# A nanobody against the copper chaperone PCu(A)C

The target was the copper chaperone PCu(A)C from Zetaproteobacteria, or possibly one domain of it.

Target sequence: MLLALLSASPAYADDLLIEDAWVRLSPPVADSTAAYMVVRNTGSESVKLTGVACDVADSAGMHAMRMDGNRMVMSPLSEVGIPANGEARFSPGGSHVMLMGLKHPLKEGEMVEIVFRLSDGENLTLSAPVRDMRAGHAQHSGMH

Starting nanobody (VHH) sequence: EVQLVESGGGLVQAGGSLRLSCVASGIDISNNTMAWYRQPPGNERDWVATIKGDKTKEADSVKGRFTVSRDNAKNTLYLQMNSLEPEDTATYYCWDHMFFIWGQGTLVTVSS

The two are predicted to dock like this:
């Protein structure tokens, strides 16, 4: 009987790769931070990230920075599309994953588990190190 | 244009006081987590103080001497620095944690 072969469809998660994942170290008193990564889609169908969660925080969400007139503002994103053979990029100054209500202060080098929900109902789990952006003078451009 | 601009640094005798200012433009810093960092000569950038809402916290090395505050109407962050010591000599940087923006820094030199 070949029923299992016919009923098993590849999950979108099987085609997704996580690259360059990291979580920003927060200053003391801050109860939020941001995570960054590249989500690459090697599949032939587009995929949407429809939610995000993280156990070290009370809640997590996807956000974009944009100009509203002369002011930069932060807007929530209910979903983020990843084209077939394309990518979604979460980077400083752009879209990012916000971790809100941190349950404990994060430490440099701590690994944080982040879970995305996908448009096919599956999850994509990644692990990202906490990094201190102020380490080393040459790493920070200081440019505006 | 989005930027943070620090001012108020300079040369001061040990035991003296300075007030640093950080004026934000292109962003609204109301209720943002804001911080001061400092970079002593030849060293890494160290945390000094943080403000979020009503809550503040200062590094142990400056507690009782430095006070962070904010004037939302002026979109400005302050660092009041009292009882300055030569070890406080550094470039002081303003940081907005919500928009991930550094200022350019203001130099404080404390002479003995």
């Amino acid at each position: 009987m070949l029923l299992a072969l016919l009923s098993a469809s590849p999950a979108y998660a099987d085609d997704l790769l996580i690259e360059d994942a990291w979580v920003r170290l927060s200053p003391p008193v801050a109860d939020s931070t941001a995570a960054y990564m590249v989500v690459r889609n090697t599949g032939s169908e587009s995929v949407k990230l429809t939610g995000v969660a993280c156990d070290v925080a009370d809640s997590a969400g996807m956000h974009a920075m944009r100009m509203d007139g002369n002011r930069m503002v932060m807007s929530p994103l209910s979903e983020v599309g990843i084209p077939a053979n394309g990518e979604a990029r979460f980077s400083p100054g752009g879209s990012h994953v916000m971790l809100m209500g941190l349950k404990h202060p994060l430490k440099e080098g701590e690994m944080v588990e982040i879970v995305f929900r996908l448009s096919d109902g599956e999850n994509l789990t990644l692990s990202a190190p906490v990094r201190d952006m102020r380490a080393g003078h040459a790493q920070h451009s200081g440019m505006h | 244009e989005v930027q943070l601009v620090e001012s108020g640094g300079g040369l001061v005798q040990a035991g003296g006081s300075l007030r640093l200012s950080c004026v934000a433009s292109g962003i609204d810093i109301s209720n943002n987590t804001m911080a001061w960092y400092r970079q002593p000569p030849g060293n890494e950038r160290d945390w000094v103080a943080t403000i979020k809402g009503d809550k503040t916290k200062e590094a142990d090395s400056v507690k009782g001497r430095f006070t962070v505050s904010r004037d939302n109407a002026k979109n400005t962050l302050y660092l009041q620095m009292n009882s300055l010591e030569p070890e406080d000599t550094a470039t002081y940087y303003c940081w907005d944690h919500m928009f991930f923006i550094w200022g350019q820094g203001t130099l404080v030199t404390v002479s003995s």

The site on the target included R24, a loop running from S26 to D31, a methionine-rich stretch from M65 to M74, and residues around P92 and R134. Numbering is sequential along each chain and follows no antibody scheme.

All structures were predicted, and each outcome was inferred from a computed interface score, not measured. Every candidate was made from the best design so far, called the parent sequence, and compared with it.

## Candidate 1: G26P

In the binder's CDR1, G26 formed a backbone-to-backbone hydrogen bond with target M72. With proline there, predicted binding was far weaker, and the edit was dropped. No reliable complex emerged. Proline lacks an amide hydrogen and restricts the backbone, either of which could have spoiled the pairing.

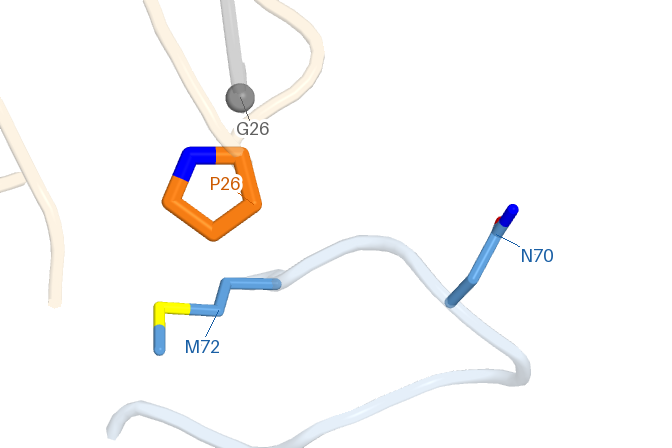
G26P beside target N70 and M72, with the old residue in gray, the new in orange and the target's residues in blue. Here and below, any dashes link polar atoms that lie close in one sampled model; the discussion ignores those that don't recur across predictions.

## Candidate 2: F100I

The ring of F100, in CDR3, lay against target R24, A34 and M65. Computed binding went up with isoleucine, and this became the parent sequence. I100 kept R24 and M65 and reached P92 and M133, while binder H97 gained a hydrogen bond to target R24. The smaller, branched side chain may have fitted better beside that arginine.

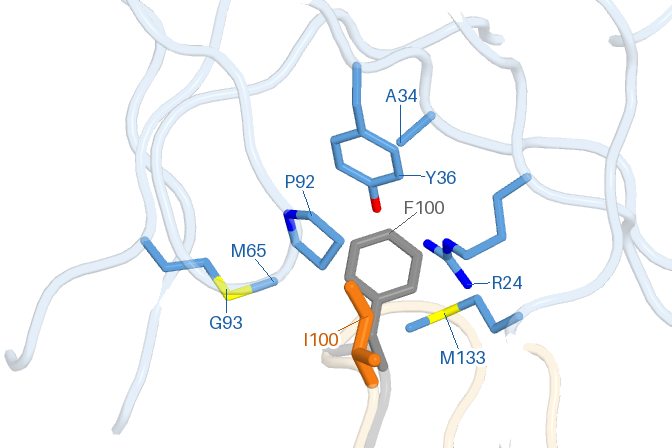
F100I among target R24, A34, M65, P92 and M133.

## Candidate 3: K52I/F99M

K52 in CDR2 touched target V29, and F99 in CDR3 rested on target M65, M72, V73 and M74. The candidate was far inferior by the score and was discarded. It could not be placed with confidence, so no contacts showed whether losing the charge or the aromatic ring mattered more.

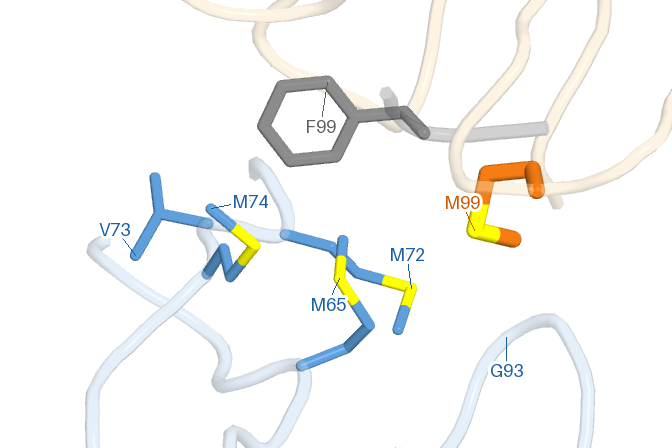
F99M with target M65, M72, V73 and M74.

## Candidate 4: H97I/I100E

H97 in CDR3 made hydrogen bonds to target R24, S26 and the S32 backbone, while I100 touched target R24, M65, P92 and M133. This pair was predicted to bind more weakly, and the parent sequence stood. E100 formed a salt bridge with R24 and a hydrogen bond to target Y36, but I97 retained only a backbone bond to R24 and contact with P27. The polar bonds lost at 97 may have outweighed those gained at 100.

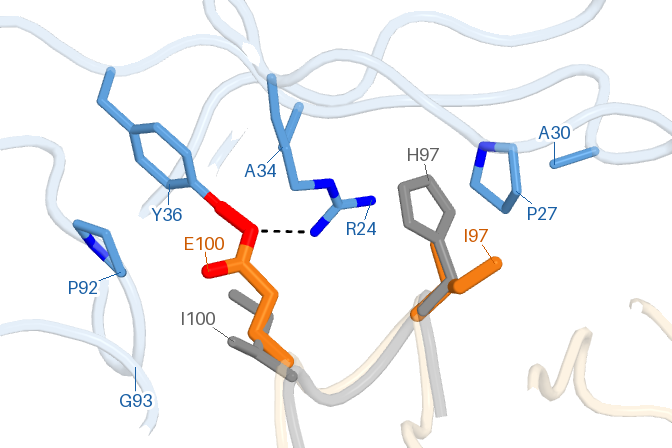
H97I/I100E near target R24, P27, Y36 and P92.

## Candidate 5: G26E/H97L

Binder G26 paired with the backbone of target M72, and H97 bonded to target R24, S26 and S32. Computed binding fell sharply, and neither edit was kept. The model found no trustworthy arrangement. Leucine cannot replace histidine's side-chain hydrogen bonds, a plausible cause, though the glutamate may also have contributed.

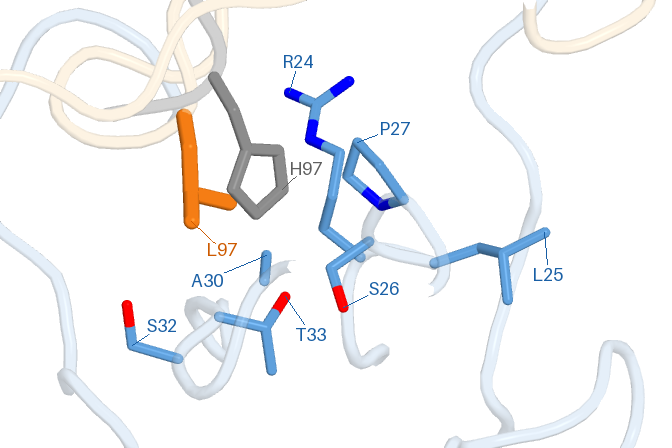
H97L with target R24, S26, P27 and S32.

## Candidate 6: K52R/H97D

Binder K52 touched only V29 of the target loop, while H97 sat against target R24, S26 and P27. Predicted binding was stronger, and both edits entered the parent sequence. R52 lay along V29, A30 and D31, with a hydrogen bond to the V29 backbone and a salt bridge to D31. D97 lost the bond to S32, kept that to S26 and formed a salt bridge with R24. Matching charges at both ends of the loop probably helped, although this comparison could not divide the credit.

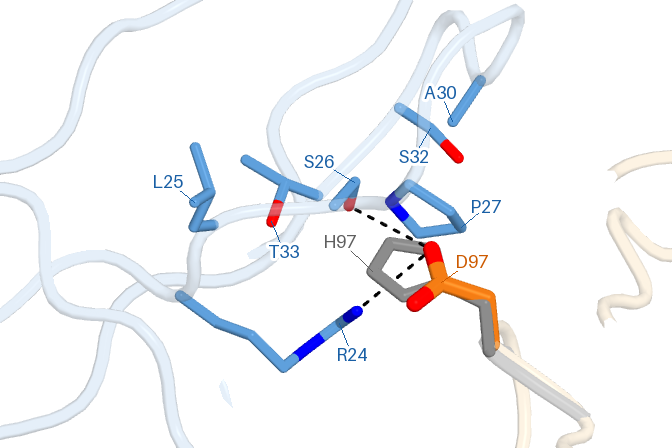
H97D beside target R24, S26, P27 and S32.

## Candidate 7: T50D/F99Y

T50 in CDR2 touched target P27 and P28 and hydrogen-bonded to the P28 backbone; F99 covered the target's methionine patch. The candidate was predicted to bind far more weakly and was set aside. No dependable structure resulted. Aspartate would normally be unable to donate a bond to P28, and tyrosine would bring a hydroxyl to a nonpolar surface, so either could have been responsible.

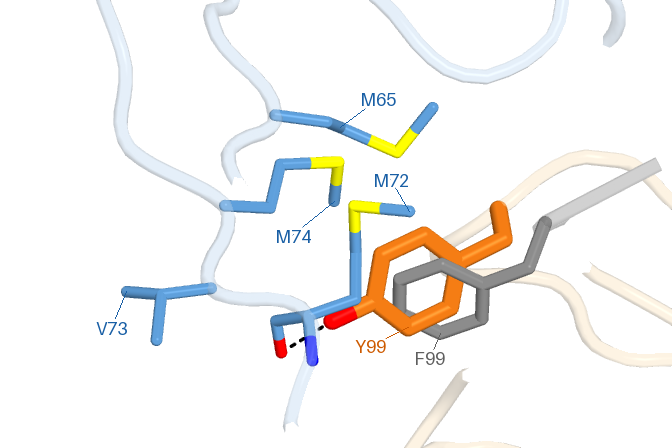
F99Y with target M65, M72, V73 and M74.

## Candidate 8: R52Y/F99V

Binder R52 bonded to target V29 and D31, and F99 contacted target M65, M72, V73 and M74. The result was inferior by the score and was not carried forward. The binder shifted, with Y52 still along the loop but without its polar bonds, and V99 only grazing target M65 and G93. Both losses probably counted.

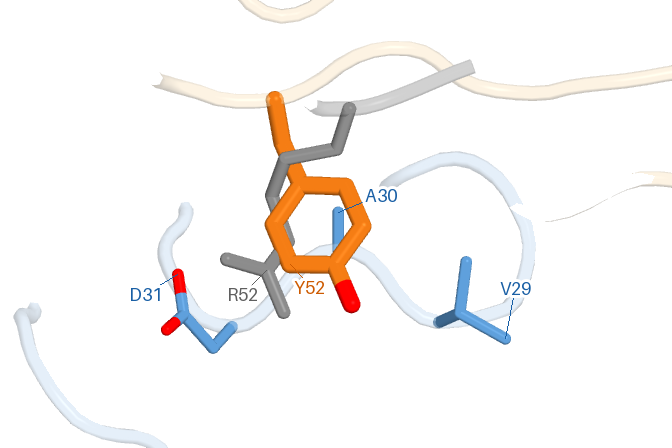
R52Y alongside target V29, A30 and D31.

## Candidate 9: D97Y

Binder D97 held a salt bridge to target R24 and a hydrogen bond to S26. Tyrosine sent computed binding steeply down, so aspartate stayed. The complex was too uncertain to interpret, but a large neutral ring would remove the charge pair and might crowd the loop.

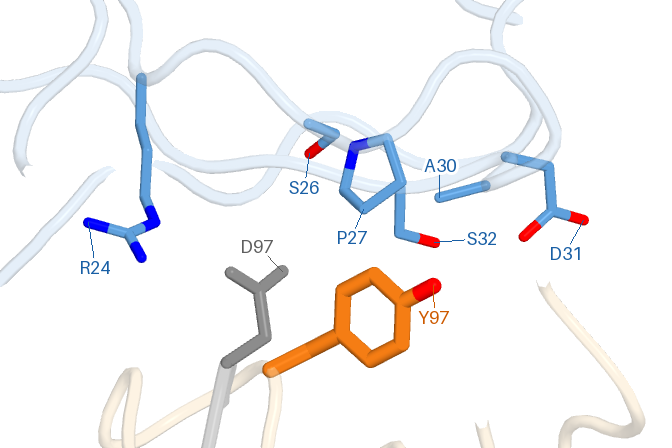
D97Y near target R24, S26, P27 and S32.

## Candidate 10: I100G

In the parent sequence, I100 now leaned on target R24 and M133. Predicted binding was weaker with glycine, and the edit was rejected. G100 scarcely reached R24, and although binder W95 gained contacts with target R24 and P27, these apparently did not replace a side chain at 100.

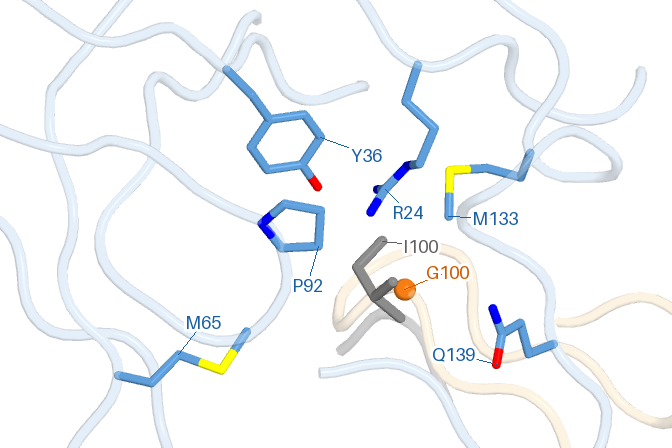
I100G with target R24, P92 and M133.

## Candidate 11: R52K

Binder R52 spanned target V29, A30 and D31, bonding to both backbone and carboxylate. The return to lysine was far inferior by the score, and arginine was retained. K52 still formed a salt bridge with D31, but its other loop contacts disappeared and the binder shifted. Charge alone seemed insufficient: arginine's broad guanidinium group can engage several partners at once.

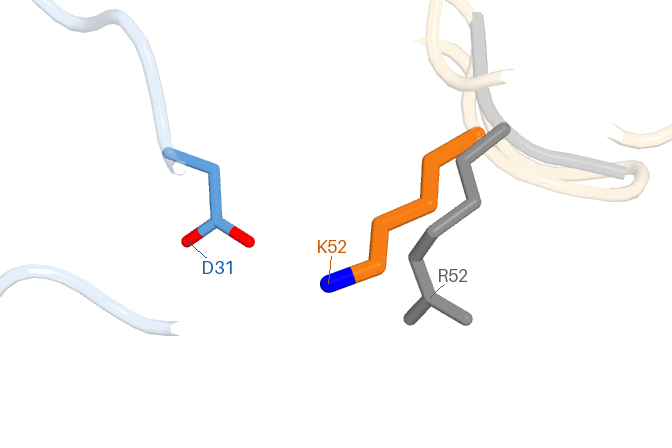
R52K and target D31, with the old binder laid onto the new pose.

## Candidate 12: I100F

This edit restored the starting residue where I100 touched target R24 and M133. Computed binding went down, leaving the parent sequence unchanged. F100 met target R24, Y36 and P92 but not M133. As in candidate 2, the compact side chain appeared to suit this spot better than the ring.

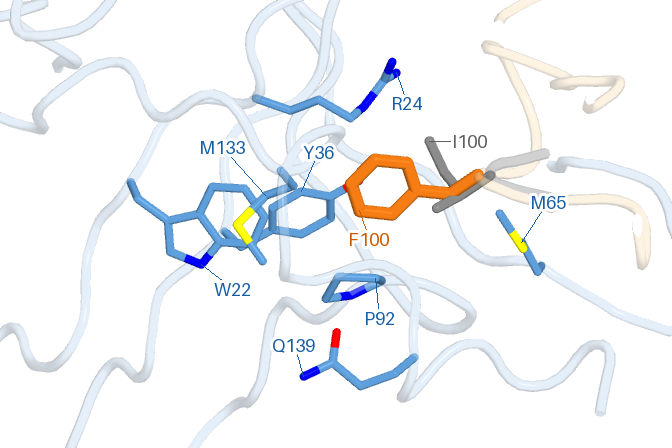
I100F among target R24, Y36, P92 and M133.

## Candidate 13: G26L/I100L

Binder G26 supplied the backbone bond to target M72, and I100 contacted target R24 and M133. With two leucines, the design was predicted to bind more weakly and was passed over. L26 preserved the bond and touched target N70, L100 exchanged M133 for P92, and binder V2 lost target M67. Moving the branch point at 100 or losing glycine's flexibility could each explain the decline.

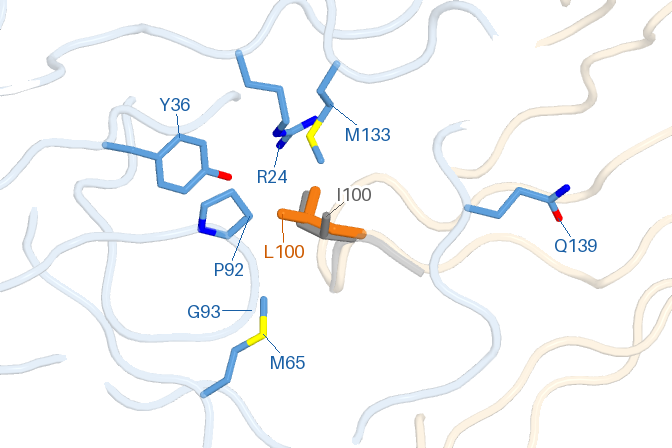
I100L beside target R24, P92 and M133.

## Candidate 14: D28L/D97G

D28 in CDR1 only brushed target R71, whereas D97 was bonded to target R24 and S26. Predicted binding was much weaker, and the pair was abandoned. The binder had no well-defined placement. Removing the carboxylate at 97 seemed the likelier cause, given how little D28 touched.

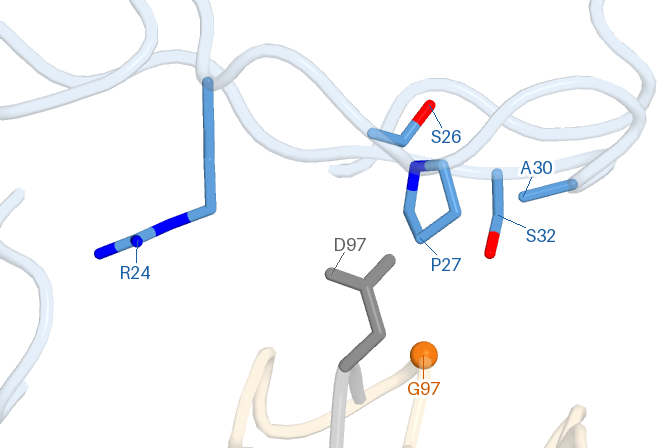
D97G with target R24, S26 and P27.

## Candidate 15: T50S/I100T

Binder T50 lay against target P27 and P28 and bonded to the P28 backbone, while I100 met target R24 and M133. This candidate was superior by the score and became the parent sequence. S50 kept the hydrogen bond and T100 kept R24, but their other contacts were lost, so the contacts did not explain the gain. Threonine shares isoleucine's β-branching and may be more comfortable beside arginine, though neither edit was tested alone.

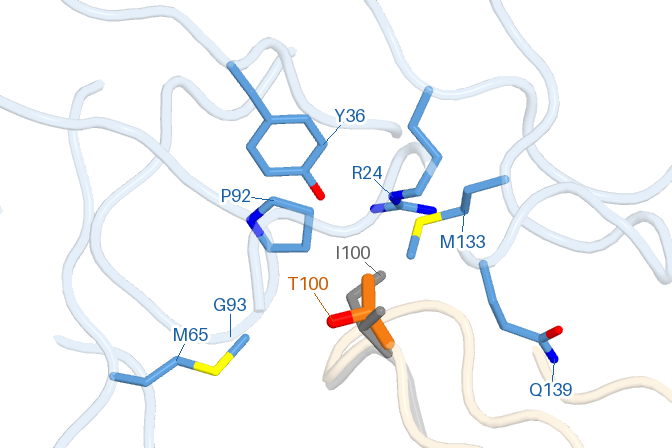
I100T near target R24, P92, G93 and M133.

## Candidate 16: D97W

Binder D97 still paired with target R24 and hydrogen-bonded to S26. With tryptophan, computed binding dropped a long way, and the edit was discarded. W97 spread across target R24, S26, P27, S32 and T33, yet both side-chain bonds were gone, as was the bond from binder S50 to target P28. Broader contact apparently could not substitute for polar pairing.

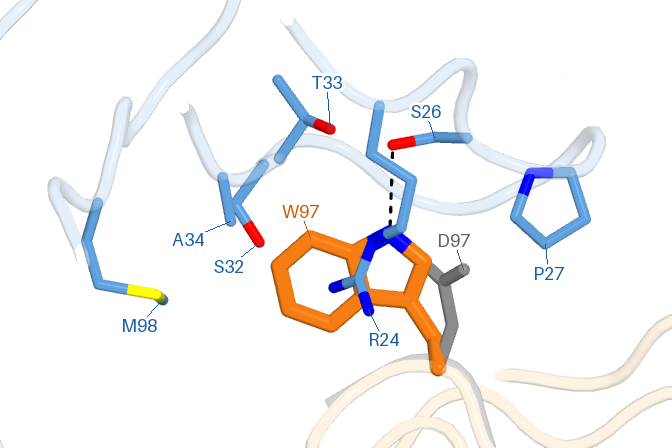
D97W among target R24, S26, P27, S32 and T33.

## Candidate 17: D28L

In this parent sequence, D28 formed a salt bridge with target R71. Predicted binding was about the same with leucine, and the edit was not adopted. L28 rested against R71, suggesting that this salt bridge was dispensable. That also pointed to D97G as the damaging edit in candidate 14, albeit on a different parent sequence.

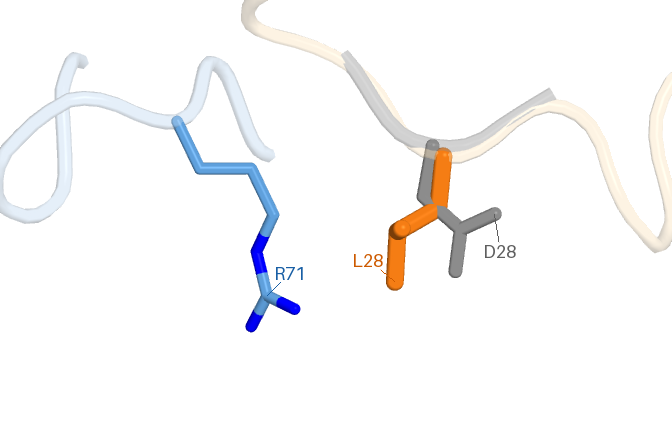
D28L next to target R71.

## Candidate 18: T33L/F99Y

T33 in the binder's CDR1 touched target A30, and F99 sat on target M65, M72, V73 and M74. The candidate was predicted to bind far more weakly and was not kept. L33 added target P27 and Y99 retained all of phenylalanine's partners, so their contacts offered no clear explanation. Elsewhere, binder V2 lost target M67 and binder K55 lost target V29. A poorly accommodated hydroxyl would also fit candidate 7, but extra bulk at 33 could not be excluded.

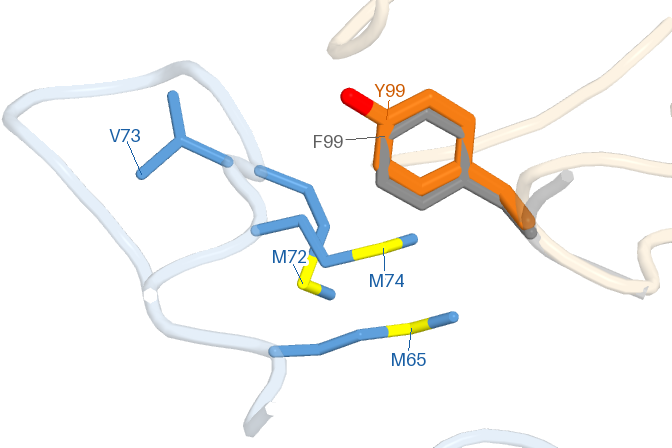
F99Y against target M65, M72, V73 and M74.

## The final design and what the target wants

Candidate 15 was the best overall. It carried T50S/K52R/H97D/F100T relative to the start, was predicted to bind far more tightly, and had a confidently modelled interface.

Final sequence: EVQLVESGGGLVQAGGSLRLSCVASGIDISNNTMAWYRQPPGNERDWVASIRGDKTKEADSVKGRFTVSRDNAKNTLYLQMNSLEPEDTATYYCWDDMFTIWGQGTLVTVSS

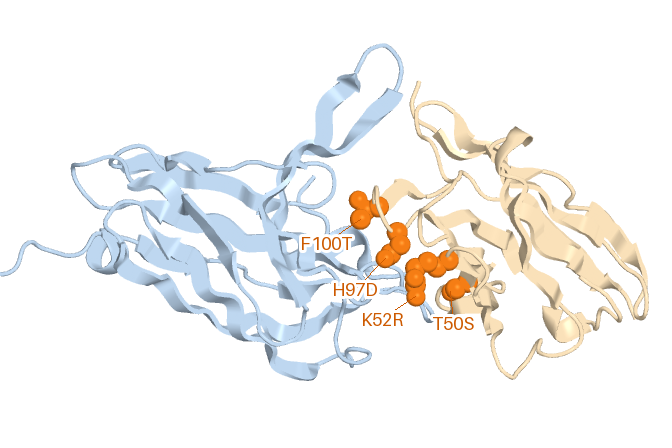
The final complex, with the target in pale blue, the binder in pale orange and the side chains that differ from the start as orange spheres.

The predictions favored a binder that engaged the target's R24 to D31 segment with polar groups at both ends. At binder position 52 this meant arginine, reaching target D31 and the V29 backbone; even lysine was a poor substitute. At 97 it meant aspartate, paired with target R24 and S26. Tyrosine and tryptophan were strongly disfavored there, and candidates carrying isoleucine, leucine or glycine also lost ground, though always with another edit.

At binder position 100, the predictions preferred a modest β-branched residue against target R24: isoleucine over phenylalanine or glycine, and threonine when accompanied by serine at 50. A small hydroxyl side chain at 50 supplied the bond to the target's P28 backbone.

On the target's methionine-rich stretch, the favored designs kept binder F99, although its replacements were never tested alone. They also kept G26 for backbone pairing with target M72, where proline was the clearest residue to avoid. Binder position 28 was more forgiving, accepting leucine in place of a salt bridge with little change in predicted binding.